Engineer: How does a small helical binder cover exposed methionines, leucine and phenylalanine while also accommodating the lysines and polar groups around them? That is the problem posed by this site on an SCP2 domain-containing protein from the Asgard group.

The target sequence is: MEEKKMANEELVDGIKKMVSKLDDPDMAERFEGFEKVLQFKFNDTENYYLIFKDSKCEIKEGDTDEPDITITTDSQVIIDIMDGELSPTKAFMGGKLKAKGPMKDMLKLQMLMK

The starting minibinder is: NEEEEEEIEEALDFIDDIVKQGDLELAAFAIKLLYDYLKDNNKISLFKNKKLKKKFKKLIDKLMDNPDYAEGLKEIYDEIIKQ

Co-folded model of the target and the binder:
Amino acid sequence: MEEKKMANEELVDGIKKMVSKLDDPDMAERFEGFEKVLQFKFNDTENYYLIFKDSKCEIKEGDTDEPDITITTDSQVIIDIMDGELSPTKAFMGGKLKAKGPMKDMLKLQMLMK
Amino acid sequence: NEEEEEEIEEALDFIDDIVKQGDLELAAFAIKLLYDYLKDNNKISLFKNKKLKKKFKKLIDKLMDNPDYAEGLKEIYDEIIKQ
């Protein structure tokens, strides 16, 4: 009964919650001119990458060749963060989430994970 | 490396501005990002520079009151001070 399909649905829903924060005009304004690619690398499921452009974000399955930011973690960590059950800062402090990329870009992306 | 030390000082000043704005969670996140970058690139020894170490100590002291972050921040602090 524990299908990969169910884990991916919750993960995709979590990533969609993250992206939907750009629907808020104030958040969209803060992301003006932010043209970056975020690669999610998951230890336990398929990867996804996010393309930020024009204060919007597209979700793609798989890997991109030259991401600006890479976040490596487990799918449940993203799910728990976006459900409000886990602080992104606490997850990062505890080593549950690894991030690589320019600091300013990663700090801006943290705004989408609160 | 004077250029690298200047970049670290600028990063610490930027994080201090976040603290002054009251976003202590974001400031703690930024400290972890800076530390992980320096650790991964074998640059923690740049904190042998006493000015950088002093700035770092002051910054951590402002954040240690939050029990959610205090343990992680203490680990980072101990590693930086050893330099």

Analyst: Every structure and outcome here is a computed prediction, with no experimental check. All mutations are in the binder, which has 83 residues; any residue numbered above that belongs to the target.

Engineer: The first trial pairs A28Y with F29L in the binder's second helix. A28 grazes target T89 and M93, while F29 rests against P88, T89, F92 and Q110. What happens?

Analyst: It ranks far below the start, with no reliable placement on the target. Losing the ring at 29 or crowding position 28 could each be responsible.

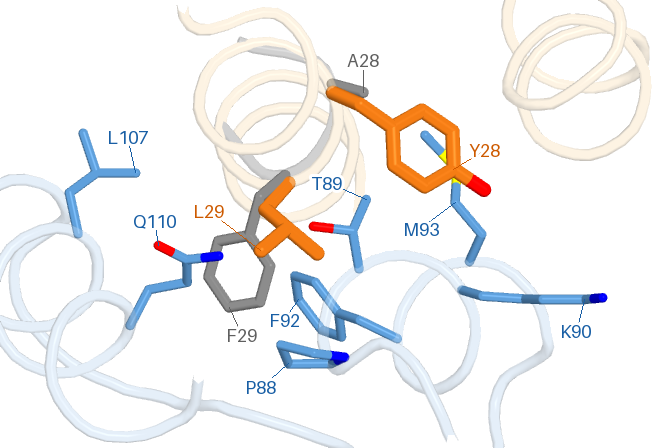
F29L and A28Y overlaid on the earlier pose near target P88, T89, F92, M93 and Q110, with old side chains gray, new ones orange and target residues blue. Each close-up shows one of several predicted models, with close polar atoms joined by dashes; a bond that most other predictions lack is treated as absent in the text.

Engineer: What about E25M with K32Y? E25 hydrogen-bonds to target S87 and T89, and K32 lies against F92 and M93.

Analyst: This also ranks far lower, and the binding arrangement is uncertain. Methionine cannot reproduce glutamate's side-chain hydrogen bonds, though the bulky tyrosine may contribute too.

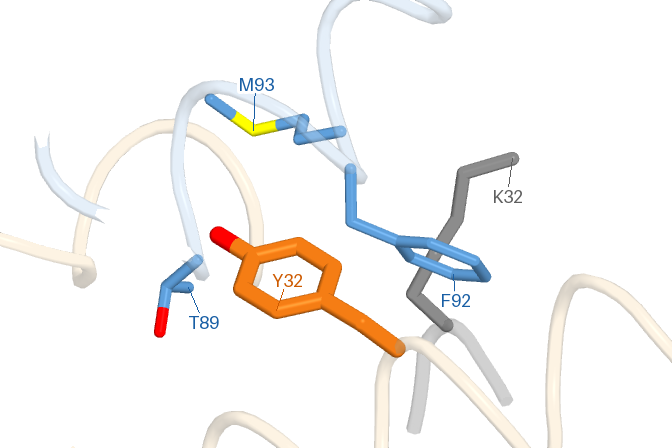
K32Y beside target T89, F92 and M93.

Engineer: And L26Y with K32N? L26 contacts target L107 and Q110, while K32 covers F92 and M93.

Analyst: Far lower again, without a dependable pose. Tyrosine may be too large, or asparagine may lack the long hydrocarbon stretch that lets lysine cover nonpolar residues.

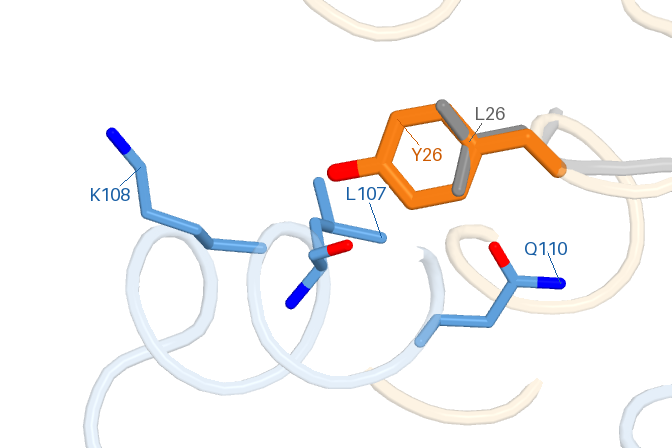
L26Y overlaid on the earlier pose near target L107, K108 and Q110.

Engineer: E25F and L73Y replace the glutamate at target S87 and T89 and a fifth-helix leucine touching M93. How do they fare?

Analyst: The pair ranks far lower, so the start remains the running best. No trustworthy complex emerges, leaving lost hydrogen bonds and excess bulk as possible causes.

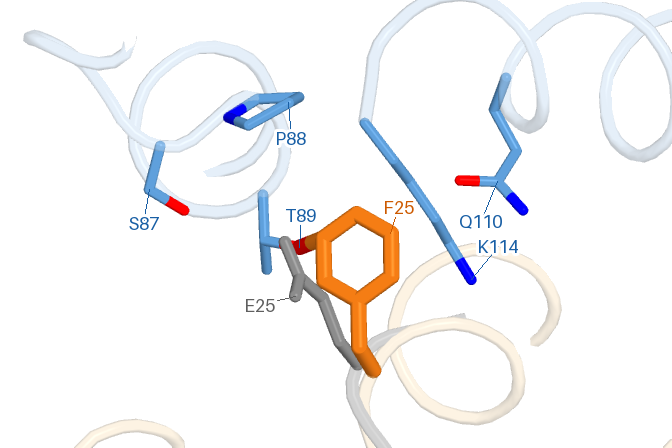
E25F near target S87, P88 and T89.

Engineer: A11N changes a first-helix alanine that only brushes target M103. What follows?

Analyst: It ranks higher and becomes the running best. N11 makes no consistent target contact at this stage, so the contacts do not explain the gain.

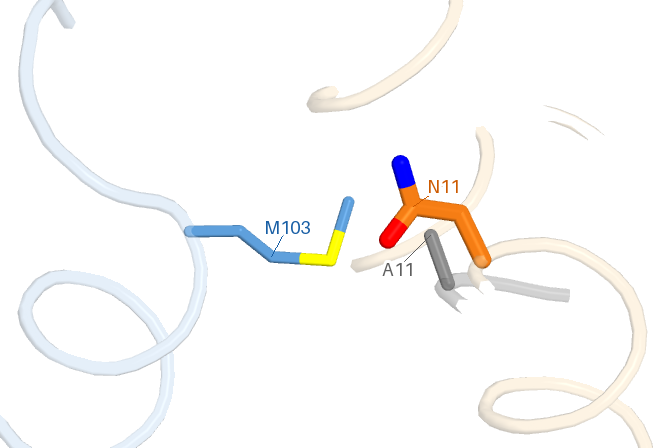
A11N beside target M103.

Engineer: Next come L33A and Y37E in the second helix. L33 touches target F92, M103, M106 and L107; Y37 has no stable partner on the target.

Analyst: The design ranks far higher, and both mutations carry forward. A33 still meets F92, M103 and M106, while E37 lies against P102 and hydrogen-bonds to the M103 backbone. Binder F29 now reaches M106 and M113, and A30 reaches M103. A smaller residue may let the helix settle closer while glutamate anchors it, but their contributions cannot be separated.

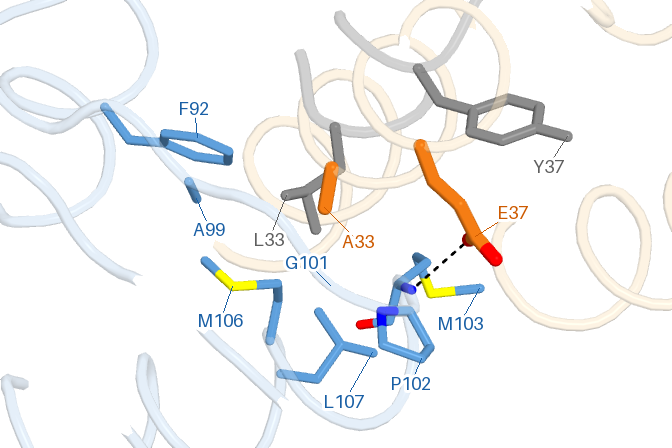
L33A and Y37E with target F92, P102, M103, M106 and L107.

Engineer: How about E25T and F29R? E25 hydrogen-bonds to target S87 and T89, and F29 now spans P88, T89, F92, M106, Q110 and M113.

Analyst: That ranks far below the running best. R29 hydrogen-bonds to T89 and Q110 but misses both methionines, and T25 merely touches T89. Binder E37 loses its anchor, although D40 gains a salt bridge to K98. The new polar contacts apparently cannot repay these losses.

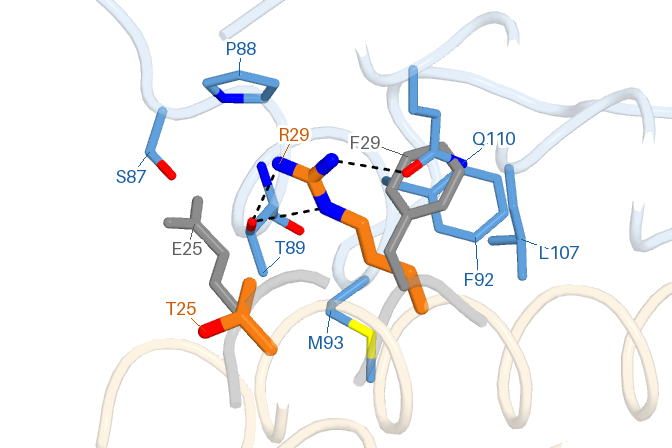
F29R and E25T near target S87, T89, F92 and Q110.

Engineer: F29H changes that same phenylalanine, together with Y69N in a loop that contacts target T89, K90 and M93. Where does this land?

Analyst: Much lower. H29 touches L107 and hydrogen-bonds to Q110 but leaves F92, and N69 disengages. Binder E25 loses its hydrogen bonds, and D23 its salt bridge to K114. The smaller, more polar replacements probably cover this surface poorly.

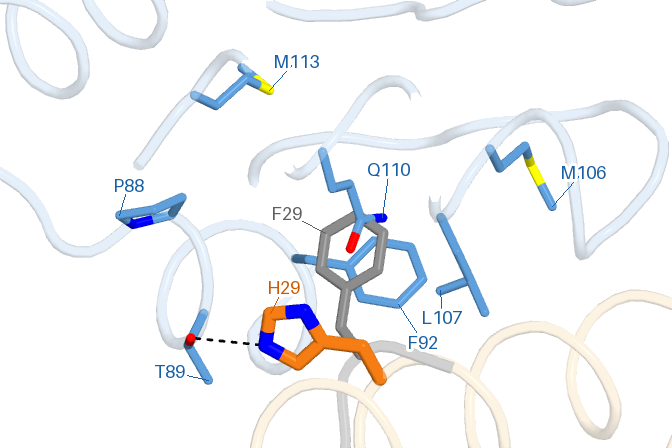
F29H among target F92, M106, L107 and Q110.

Engineer: Y35H and I76L sit in the second and fifth helices, and neither original residue keeps contact with the target. Any effect?

Analyst: Together they rank higher and join the running best. Neither new residue holds a target contact either. An effect on the binder's own fold is possible, but the interface offers no explanation.

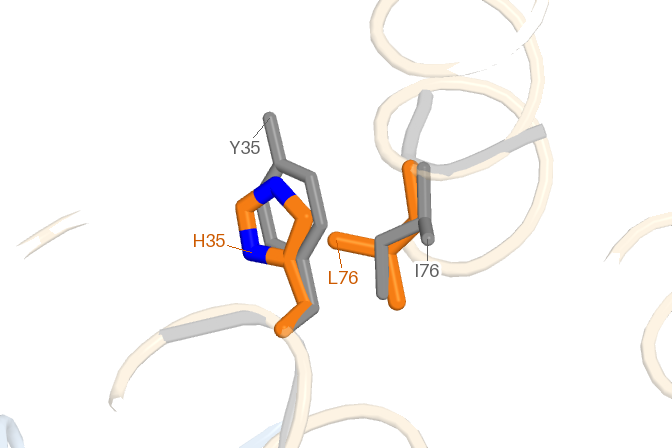
I76L and Y35H, with no target residue near enough to show.

Engineer: What of A33D with Y69W? A33 faces target F92, M103 and M106, and Y69 currently touches T89 and K90.

Analyst: The variant ranks far lower. D33 keeps F92 and M106 but loses M103, W69 exchanges K90 for M93, and binder E37 slips off P102. Placing a charge among nonpolar side chains is a likely cost, though tryptophan may share the blame.

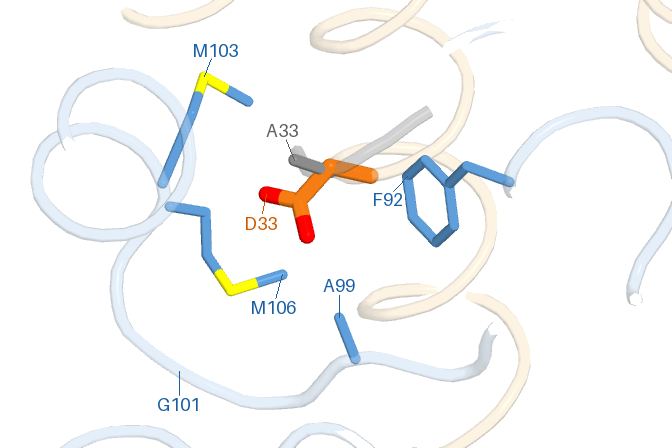
A33D facing target F92, M103 and M106.

Engineer: Now take F14I and G72V. F14, in the first helix, contacts target M103 and L107; G72, in the fifth, hardly reaches M93.

Analyst: This ranks higher, and both are kept. I14 contacts M103 and K104, and V72 sits against M93. More of the first helix engages: I15 meets M103, I18 meets L107, and E10 forms a salt bridge with K104, although E25 loses its bond to S87. Removing the ring may let that helix approach while valine adds nonpolar coverage, but neither is tested alone.

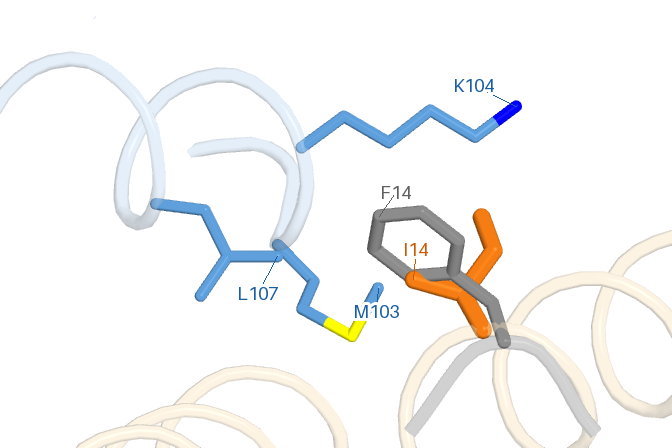
F14I beside target M103, K104 and L107.

Engineer: Binder N11 now rests against target M103. What does N11S do?

Analyst: The ranking is essentially unchanged, so N11 stays. Serine also touches M103, suggesting that either small polar side chain fits.

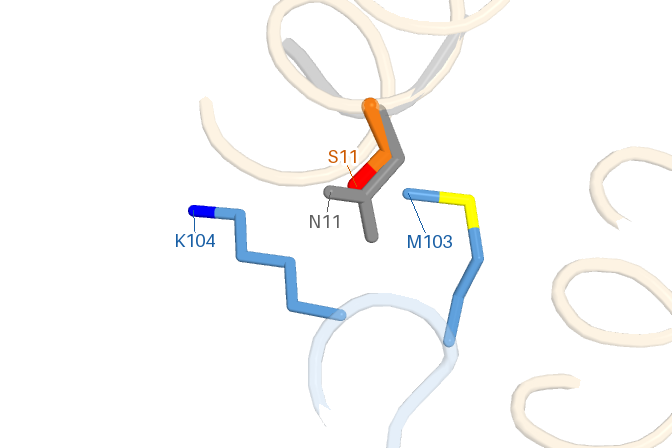
N11S near target M103 and K104.

Engineer: And A30M with D36I, both in the second helix? A30 contacts target L107, and D36 skims F92.

Analyst: They rank lower. M30 adds M103 and I36 settles against F92, but binder I18 loses L107, Y69 loses T89, and D68 loses a salt bridge to K90. Extra bulk in the middle may displace the flanking contacts.

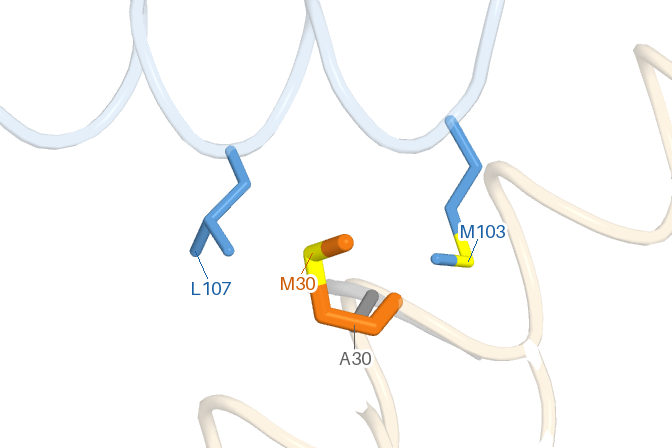
A30M beside target M103 and L107.

Engineer: A30V changes that same alanine beside target L107, this time with A28G, where alanine lightly touches T89 and M93. The result?

Analyst: Lower as well. V30 adds M103 and G28 remains marginal. Binder D23 and E25 regain polar contacts, but the bridge from D68 to K90 disappears again. Position 30 may have little spare room, and glycine may also weaken the helix.

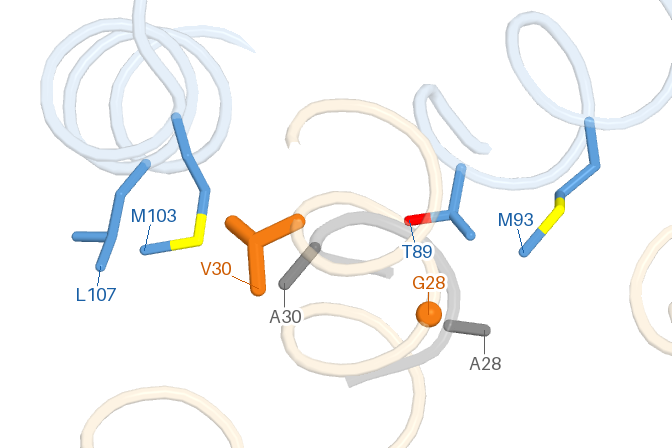
A30V and A28G with target T89, M93, M103 and L107.

Engineer: Consider F29V and E37K. F29 currently covers target T89, F92, M106 and Q110, while E37 touches P102 and bonds to the M103 backbone.

Analyst: The combination ranks below the running best. V29 loses M106, and K37 keeps P102 without the hydrogen bond. Valine's shorter reach and lysine's inability to accept a bond from a backbone NH are both plausible causes.

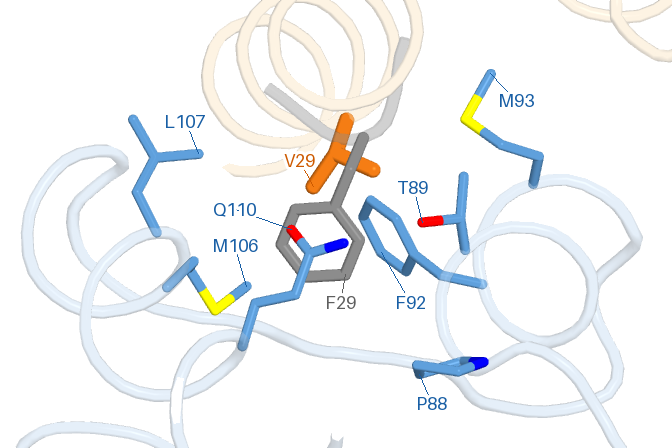
F29V near target T89, F92, M106 and Q110.

Engineer: What happens with E10F and L73V? E10 pairs with target K104, and L73 leans on M93.

Analyst: It ranks lower. F10 lies against K104 without a salt bridge, and V73 scarcely reaches M93. Lost charge pairing and thinner packing could both matter.

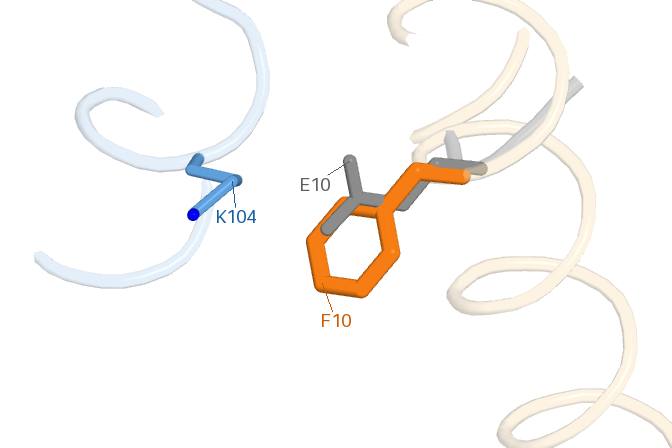
E10F beside target K104.

Engineer: D23S and D68E are both in loops. D23 only grazes target K114, while D68 forms a salt bridge with K90. How do they rank?

Analyst: About level with the running best, so neither is adopted. S23 has no lasting contact, and E68 preserves the bridge, suggesting that charge matters more than length there.

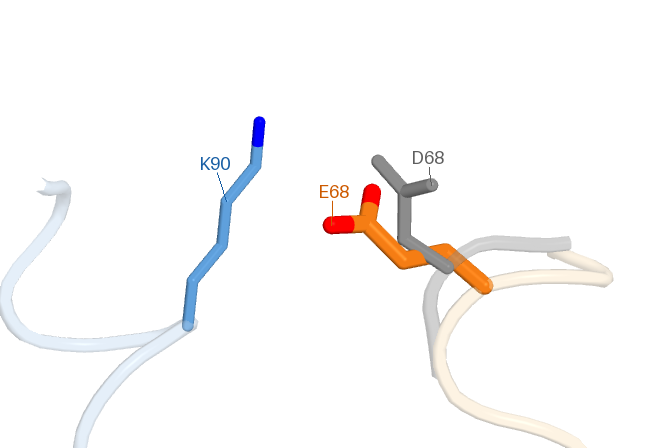
D68E beside target K90.

Engineer: And D40W, where the second-helix aspartate just brushes target A99 and K100?

Analyst: Its rank hardly moves, and D40 stays. Tryptophan rests against K100, but that peripheral contact seems to add little.

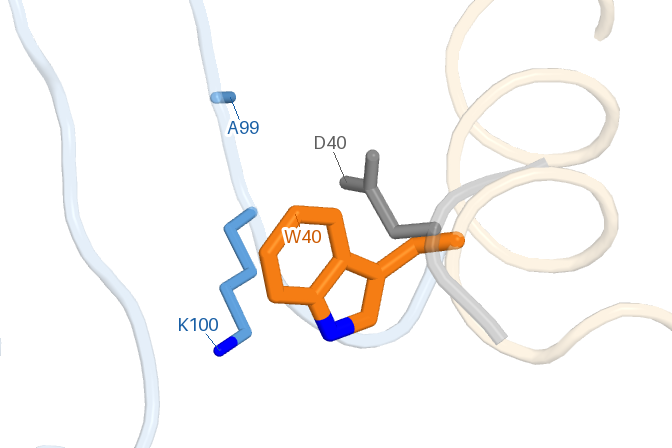
D40W near target A99 and K100.

Engineer: Which design is best overall?

Analyst: The one carrying A11N, F14I, L33A, Y35H, Y37E, G72V and I76L. It ranks far higher than the start and has a confidently predicted interface.

Its sequence is: NEEEEEEIEENLDIIDDIVKQGDLELAAFAIKALHDELKDNNKISLFKNKKLKKKFKKLIDKLMDNPDYAEVLKELYDEIIKQ

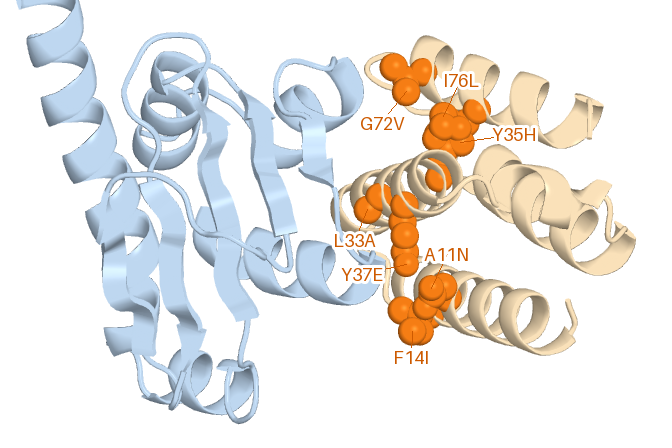
The final complex, with the target pale blue, the binder pale orange and side chains that differ from the start as orange spheres.

Engineer: So what does this target want from a binder?

Analyst: The predictions favor a close-fitting nonpolar center. Binder F29 spreads over target T89, F92, M106 and Q110, with small alanines beside it at 30 and 33. Aliphatic I14, I15, I18, L26 and L34 cover target M103 and L107, while K32, Y69, V72 and L73 surround M93.

Around that center, they favor acidic residues: E25 and E37 for hydrogen bonds to target T89 and the M103 backbone, E10 opposite K104, and either aspartate or glutamate at 68 opposite K90. They argue against a smaller or polar residue at 29, more bulk at 30, a negative charge at 33, and removing the glutamates at 10, 25 or 37. Each of those warnings comes from paired mutations, so the role of any single position remains an inference.